Interviewer: What is the target?

Designer: Tyrosyl-tRNA synthetase from Bacilli, the enzyme that attaches tyrosine to its tRNA, though this may be just one domain.

Interviewer: And the site? I have these sequences.

Target: MMPIRISQALFSGDLKSLSAKELKDGFKDVPQVTLSNDTTNIVEVLIETGISPSKRQAREDVNNGAIYINGERQQDVNYALAPEDKIDGEFTIIRRGKKKYFMVNYQ

Starting nanobody: QVQLVESGGGLVRTGGSLRLSCAASGSINSPLVFKWYRQAPGLQREWIATISSDGDTYYASSVEGRFTGSRENEETVYLYLNNLEPEDTAVYYCEVVLWDDDLYYWGQGTQVTVSS

Structure prediction before any mutation:
Amino acid sequence: MMPIRISQALFSGDLKSLSAKELKDGFKDVPQVTLSNDTTNIVEVLIETGISPSKRQAREDVNNGAIYINGERQQDVNYALAPEDKIDGEFTIIRRGKKKYFMVNYQ
Amino acid sequence: QVQLVESGGGLVRTGGSLRLSCAASGSINSPLVFKWYRQAPGLQREWIATISSDGDTYYASSVEGRFTGSRENEETVYLYLNNLEPEDTAVYYCEVVLWDDDLYYWGQGTQVTVSS
């Protein structure tokens, strides 16, 4: 069960108000996906993790504003994930669309 | 319901090759993304490959260049394991994502054992 504070942060998109421990605890039941540390382009990230099924869908989702990285919308298909996109250097939260959250773990 | 069947595991000598397969069956009305994982005794499960709905492939650095994924058709993928080494010994799992439905299914796993 997700605490009200975490649910409100997810609803508002303000994930930065939560600690890494709160995020880990709050997202323990969302899909866990794996990303190579060598993959940084947002489109390739979405496909490698399985968050998007194809390059076309990934590009459309980014262009259409459906992709959020740690609560912040990213619409640049050329965006490269940076070290600051890793919470505590450990994980990244990606949202696709209105409600689909993924915890990205690095390998 | 969707069912996954992995096969192709076995015992092979160092330097050998195997082909694993993963076949999904059932009521499927969604693009499928296939992912391969492996788990050695005492270790965490490791992602090793993703095969997208249109056949693009992505690999973990530990297997890139040695393992090749391919899509036979919309419901069946293969993973070719080449130049196998003892550290590749693990249970290999297939996961399928029914993308439109946000449903995830796992196979039972197939054992790969590489002897020196």

Designer: The site spans helices, a connecting loop and nearby strands. Numbering runs sequentially along each chain, with no antibody scheme. Every structure and binding effect here is computed, not measured.

Interviewer: What does the binder's first mutation, S52D, do?

Designer: This CDR2 serine grazes target Ile47 and Pro53. Computed binding goes down, and no reliable pose emerges. A charge may be hard to accommodate there in this design.

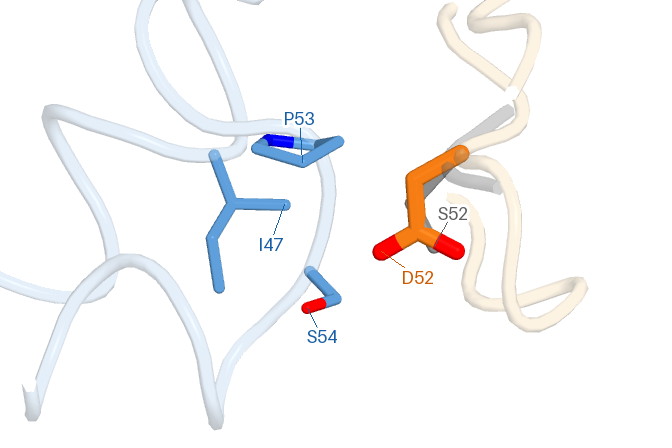
S52D overlaid on the earlier pose near target Ile47 and Pro53, with the old side chain gray, the new orange and the target's residues blue. The close-ups each come from a single predicted structure, whose polar contacts are dashed; some don't hold up in repeat predictions, and the text doesn't count them.

Interviewer: And D102S, in CDR3?

Designer: The aspartate forms salt bridges with target Arg96 and Lys100. Without it, computed binding drops and the pose becomes uncertain, suggesting the starting design relies on those charge pairs.

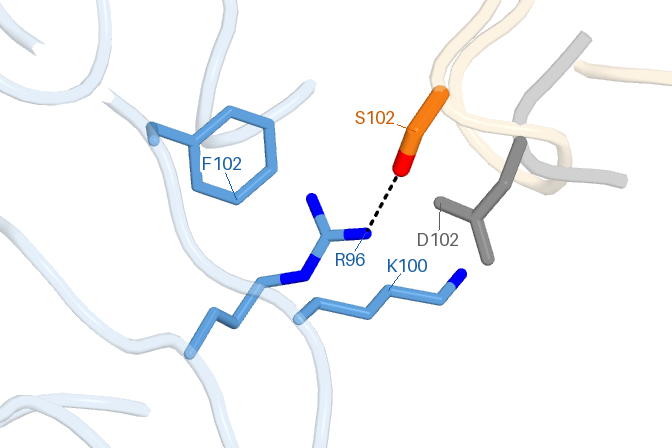
D102S beside target Arg96, Lys100 and Phe102.

Interviewer: What about K35M+D54E?

Designer: In CDR1, Lys35 hydrogen-bonds to the backbone of target Thr49; in CDR2, Asp54 brushes target Pro53, Ser54 and Lys55. Computed binding goes up, making this the running best. The methionine hardly reaches Thr49, while the glutamate rests on Ser54 and pairs with target Arg56. Its extra length may help, though neither mutation is tested alone.

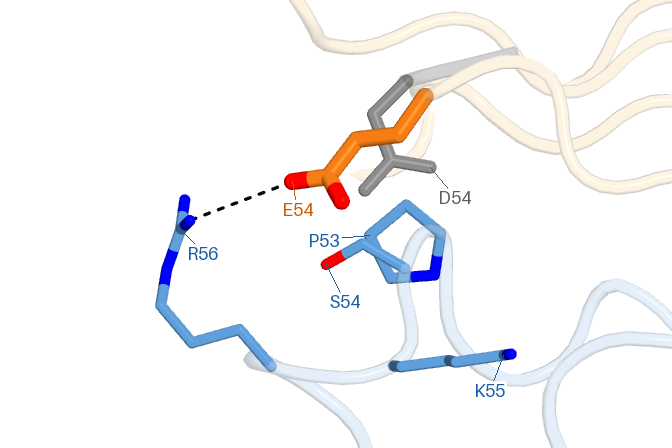
D54E beside target Ser54, Lys55 and Arg56.

Interviewer: Then Y58L+D102S?

Designer: CDR2's Tyr58 lies against target Glu44, Ile47 and Glu48, hydrogen-bonding to Glu44; binder Asp102 pairs with target Arg96. Computed binding rises, and both mutations carry forward. Leucine keeps all three helix contacts, serine meets target Phe102, and binder Asp56 gains a hydrogen bond to target Lys55's backbone. D102S hurt earlier, so either leucine compensates or the altered background matters.

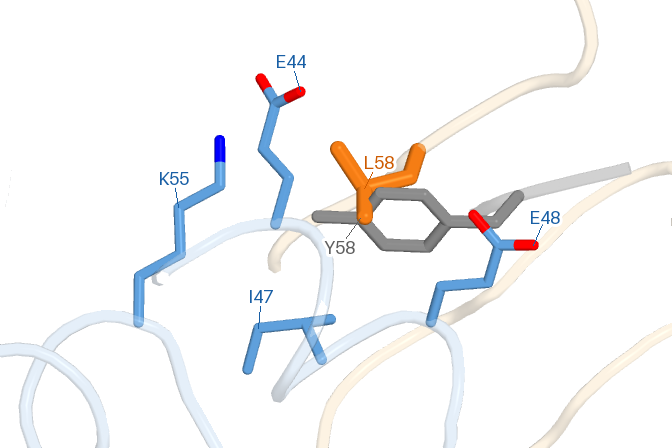
Y58L beside target Glu44, Ile47 and Glu48.

Interviewer: How does V97T+S102Q fare?

Designer: CDR3's Val97 skims target Gly50, and Ser102 touches target Phe102. Computed binding falls. Threonine adds nothing, while glutamine adds contacts with target Pro31, Lys100 and Tyr101's backbone. Binder Arg45 loses its hydrogen bond to target Gln107, so the longer side chain may shift the binder.

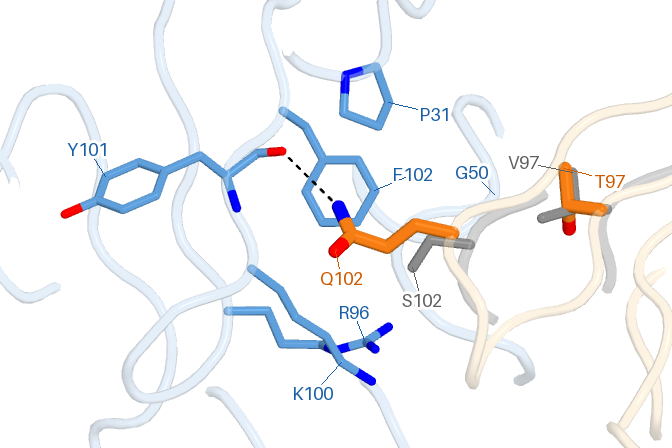
V97T+S102Q near target Gly50, Lys100 and Phe102.

Interviewer: And E54D+S102A?

Designer: Binder Glu54 engages target Ser54 and Arg56, while Ser102 sits against target Phe102. Computed binding holds steady, so neither is kept. Alanine preserves its contact, but aspartate loses the salt bridge. New contacts from binder Met35 and Trp99 may compensate.

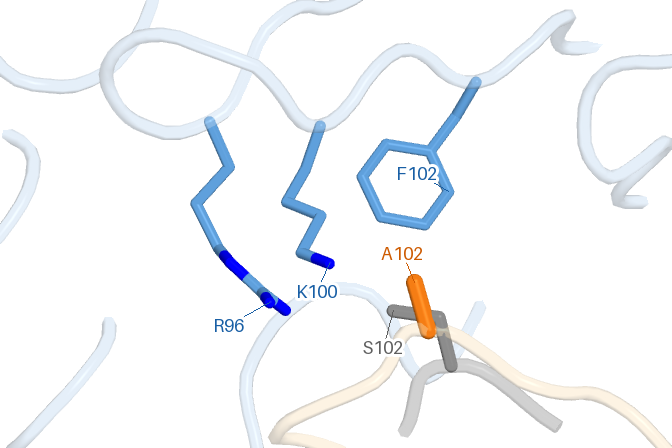
S102A beside target Lys100 and Phe102.

Interviewer: What happens with S52R+D56L?

Designer: Binder Ser52 lightly contacts target Ile47, Pro53 and Ser54; CDR2's Asp56 lies against target Lys55 and hydrogen-bonds to its backbone. Computed binding goes down sharply, with no dependable pose. Arginine may crowd a positively charged patch, and leucine removes a complementary charge.

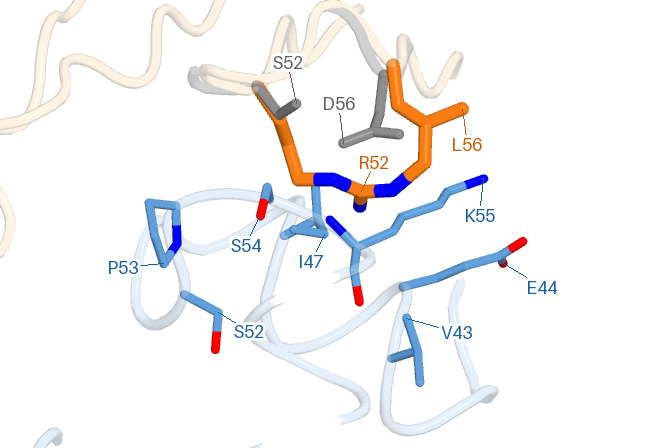
S52R+D56L overlaid on the earlier pose near target Ile47, Ser54 and Lys55.

Interviewer: And D56S alone?

Designer: This replaces the same partner of target Lys55. Computed binding plunges, and the model cannot place the binder reliably. Serine is polar too, so aspartate's charge or reach probably matters.

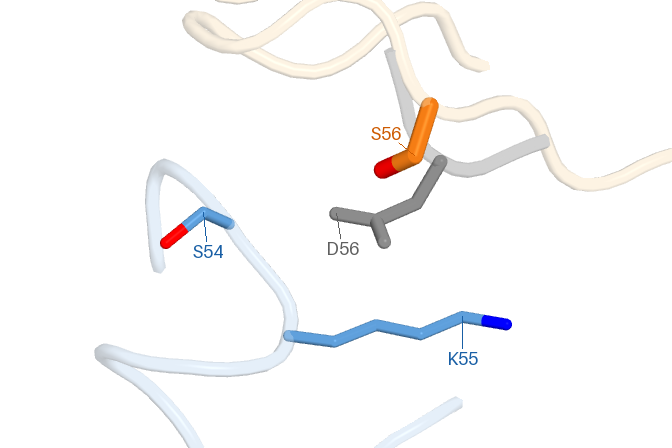
D56S beside target Ser54 and Lys55.

Interviewer: What does S52T do?

Designer: The serine only skirts target Ile47, Pro53 and Ser54. Computed binding stays about level. Threonine sits closer against Ile47 and Ser54, so a methyl group seems to fit, but it isn't adopted.

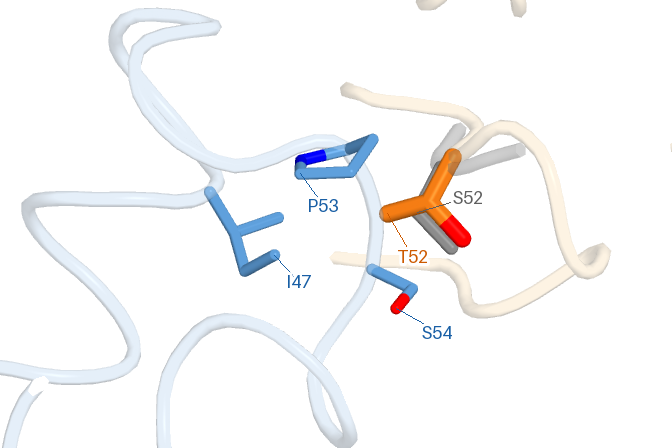
S52T beside target Ile47, Pro53 and Ser54.

Interviewer: And S52R+L58F?

Designer: Binder Ser52 has those same light contacts, and Leu58 covers target Glu44, Ile47 and Glu48. There is a large drop in computed binding, and no trustworthy pose. Both arginine variants fare badly, which casts suspicion on it, but each carries another mutation.

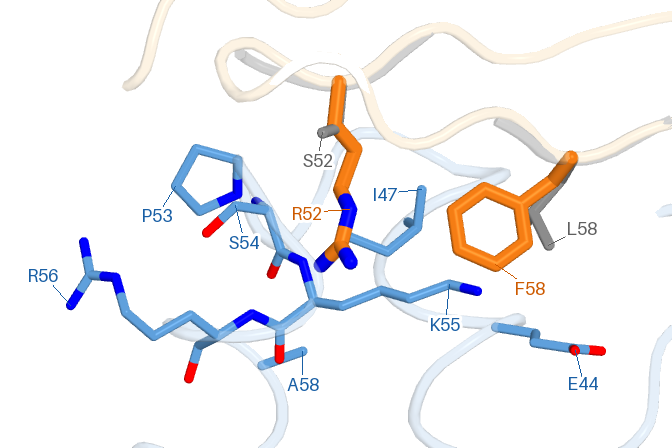
S52R+L58F overlaid on the earlier pose near target Glu44, Ile47 and Lys55.

Interviewer: What about L58Y+S102A?

Designer: The leucine lies along that target helix, and the serine meets target Phe102. Computed binding declines. Alanine keeps its contact, but tyrosine trades target Glu44 and Glu48 for Lys55, which binder Asp56 loses. The ring may displace that aspartate.

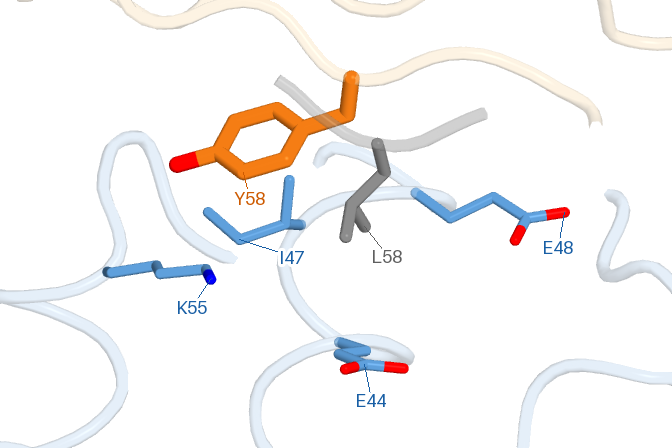
L58Y beside target Glu44, Ile47, Glu48 and Lys55.

Interviewer: And S102L?

Designer: The serine's partner is again target Phe102. This round lowers computed binding. Leucine also reaches target Lys100, but binder Tyr104 loses its hydrogen bond to target Thr49's backbone. As with glutamine, length may disturb the neighbors.

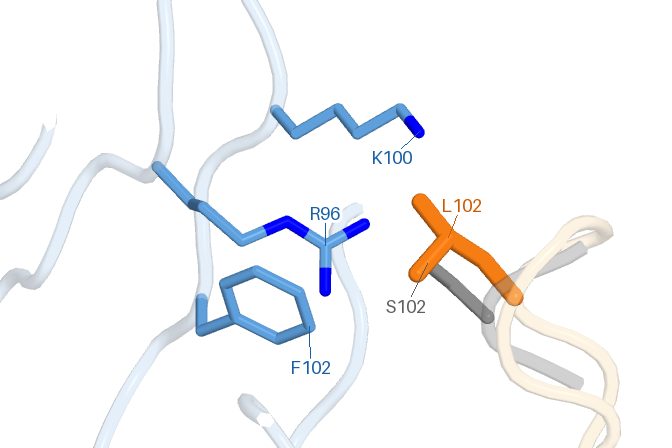
S102L beside target Lys100 and Phe102.

Interviewer: How does S52D do on the running best?

Designer: The serine still grazes target Ile47, Pro53 and Ser54. Computed binding is essentially unchanged, so serine stays. The new aspartate hydrogen-bonds to target Lys55's backbone as binder Asp56 lets go, apparently an even trade. Since S52D hurt the starting design, context seems to matter.

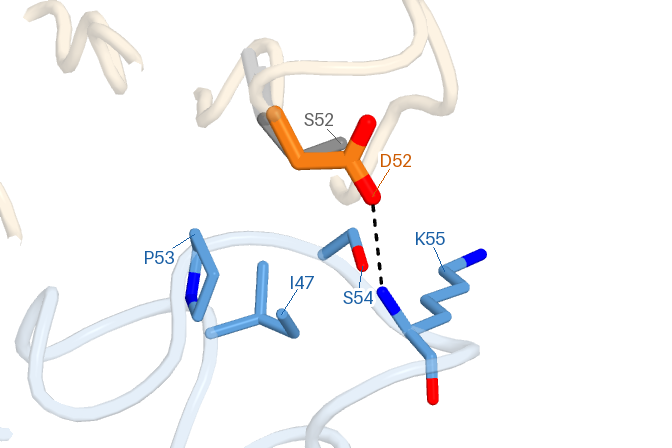
S52D beside target Ile47, Ser54 and Lys55.

Interviewer: And S102V?

Designer: Starting from serine's contact with target Phe102, computed binding barely moves, and the running best stands. Valine also touches target Pro31 and Lys100, and is perhaps short enough to avoid leucine's disruption.

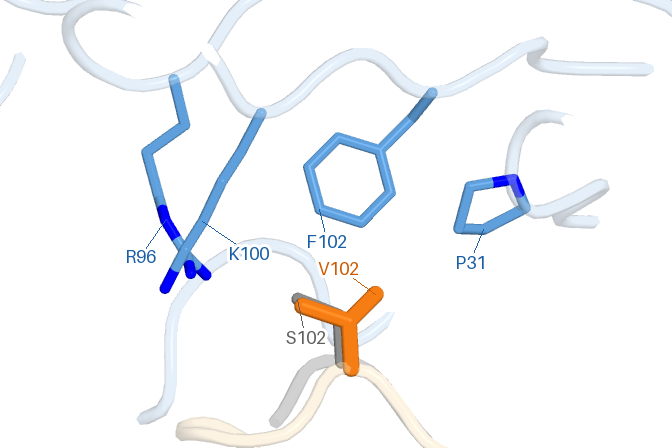
S102V beside target Pro31, Lys100 and Phe102.

Interviewer: What does D100T do?

Designer: This CDR3 aspartate only just reaches target Lys100. Computed binding climbs, giving a new running best. The threonine's backbone hydrogen-bonds to Lys100, so the gain may reflect loop shape more than side-chain contact.

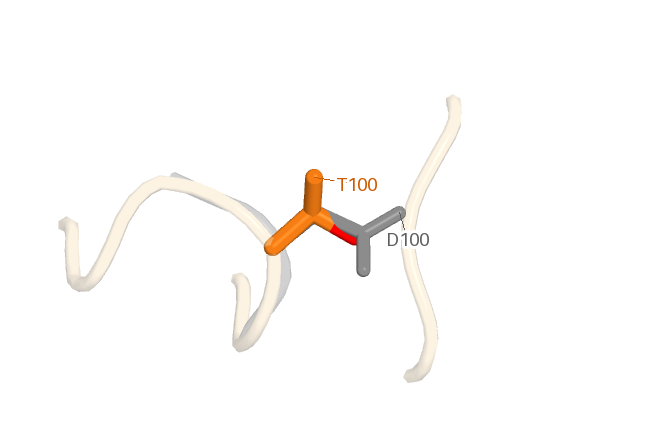
D100T, with no target residue close enough to draw.

Interviewer: And V33N?

Designer: CDR1's Val33 rests on target Pro53. Up goes computed binding, and the mutation is kept. Asparagine nestles against target Gly50 and hydrogen-bonds to the backbones of target Gly50 and Ser52. Its amide likely satisfies exposed loop groups that valine cannot.

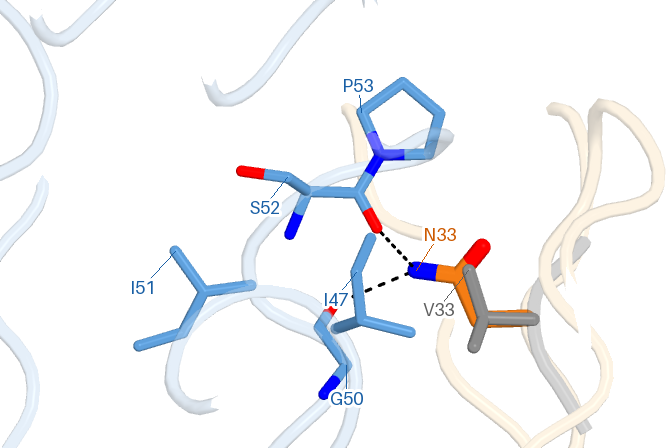
V33N beside target Gly50, Ser52 and Pro53.

Interviewer: What about S53N?

Designer: This CDR2 serine makes slight contact with target Pro53. Computed binding falls steeply. The asparagine gains contact and a backbone hydrogen bond with Pro53, but binder Asn33 loses target Gly50. That trade may be costly, though the contacts hardly explain so large a fall.

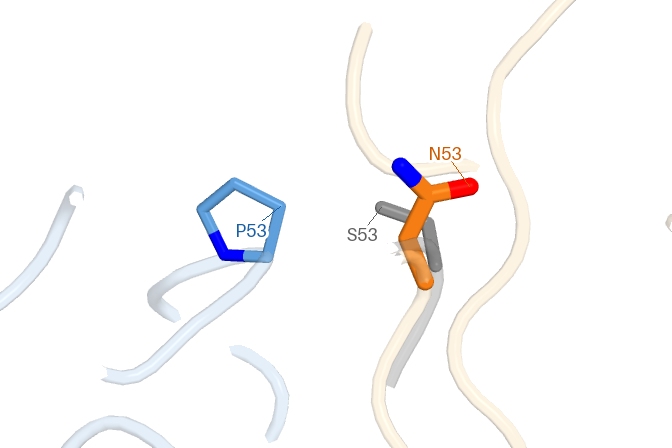
S53N beside target Pro53.

Interviewer: And T50I?

Designer: CDR2's Thr50 touches target Ile47 and hydrogen-bonds to target Glu48's backbone. Computed binding goes down a long way. Isoleucine touches both but lacks the hydroxyl, and binder Asn33 and Met35 lose target Gly50. The spot seems to need something small and polar.

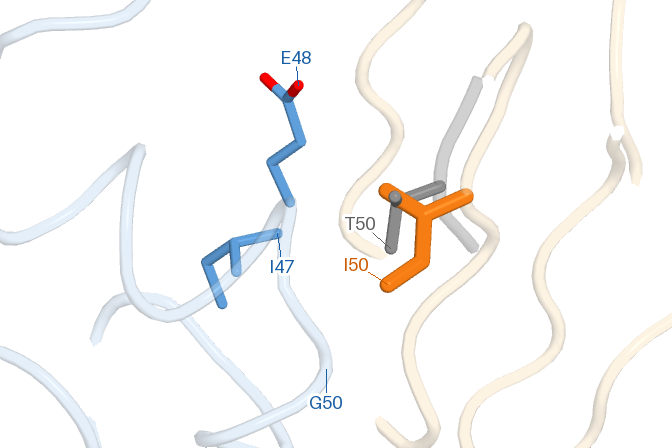
T50I beside target Ile47, Glu48 and Gly50.

Interviewer: Which design is best overall?

Designer: The one carrying V33N+K35M+D54E+Y58L+D100T+D102S, with computed binding far above the start and a confidently modelled interface.

Its sequence: QVQLVESGGGLVRTGGSLRLSCAASGSINSPLNFMWYRQAPGLQREWIATISSEGDTLYASSVEGRFTGSRENEETVYLYLNNLEPEDTAVYYCEVVLWTDSLYYWGQGTQVTVSS

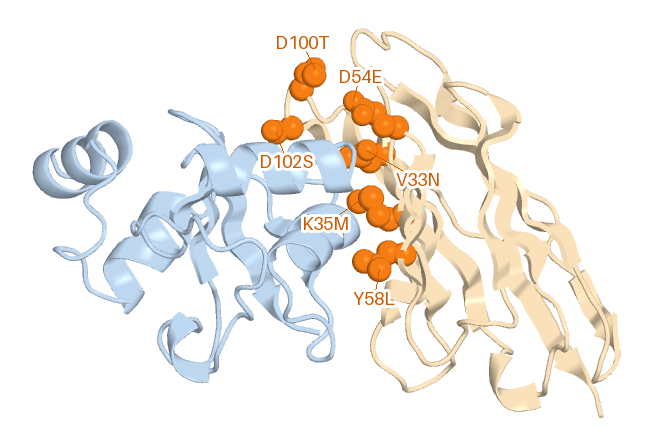
The final complex, target pale blue and binder pale orange, with side chains that differ from the start as orange spheres.

Interviewer: So what does this target want from a binder?

Designer: The predictions favor polar side chains that meet its exposed backbone: binder Asn33 at target Gly50 and Ser52, and binder Thr50 at target Glu48. They favor binder Asp56 beside target Lys55, and threonine at binder position 100. Binder Glu54 facing target Arg56 and Leu58 on the helix also fit, with less certain individual credit. Binder Trp47, Trp99 and Tyr104 supply aromatic contacts, though none is varied.

The predictions also favor small residues at binder positions 52, 53 and 102. Avoid removing Asp56, putting isoleucine at 50, asparagine at 53 or leucine at 102, and be wary of arginine at 52 and aromatic rings at 58. Extra contacts often fail to raise computed binding when neighboring hydrogen bonds are lost.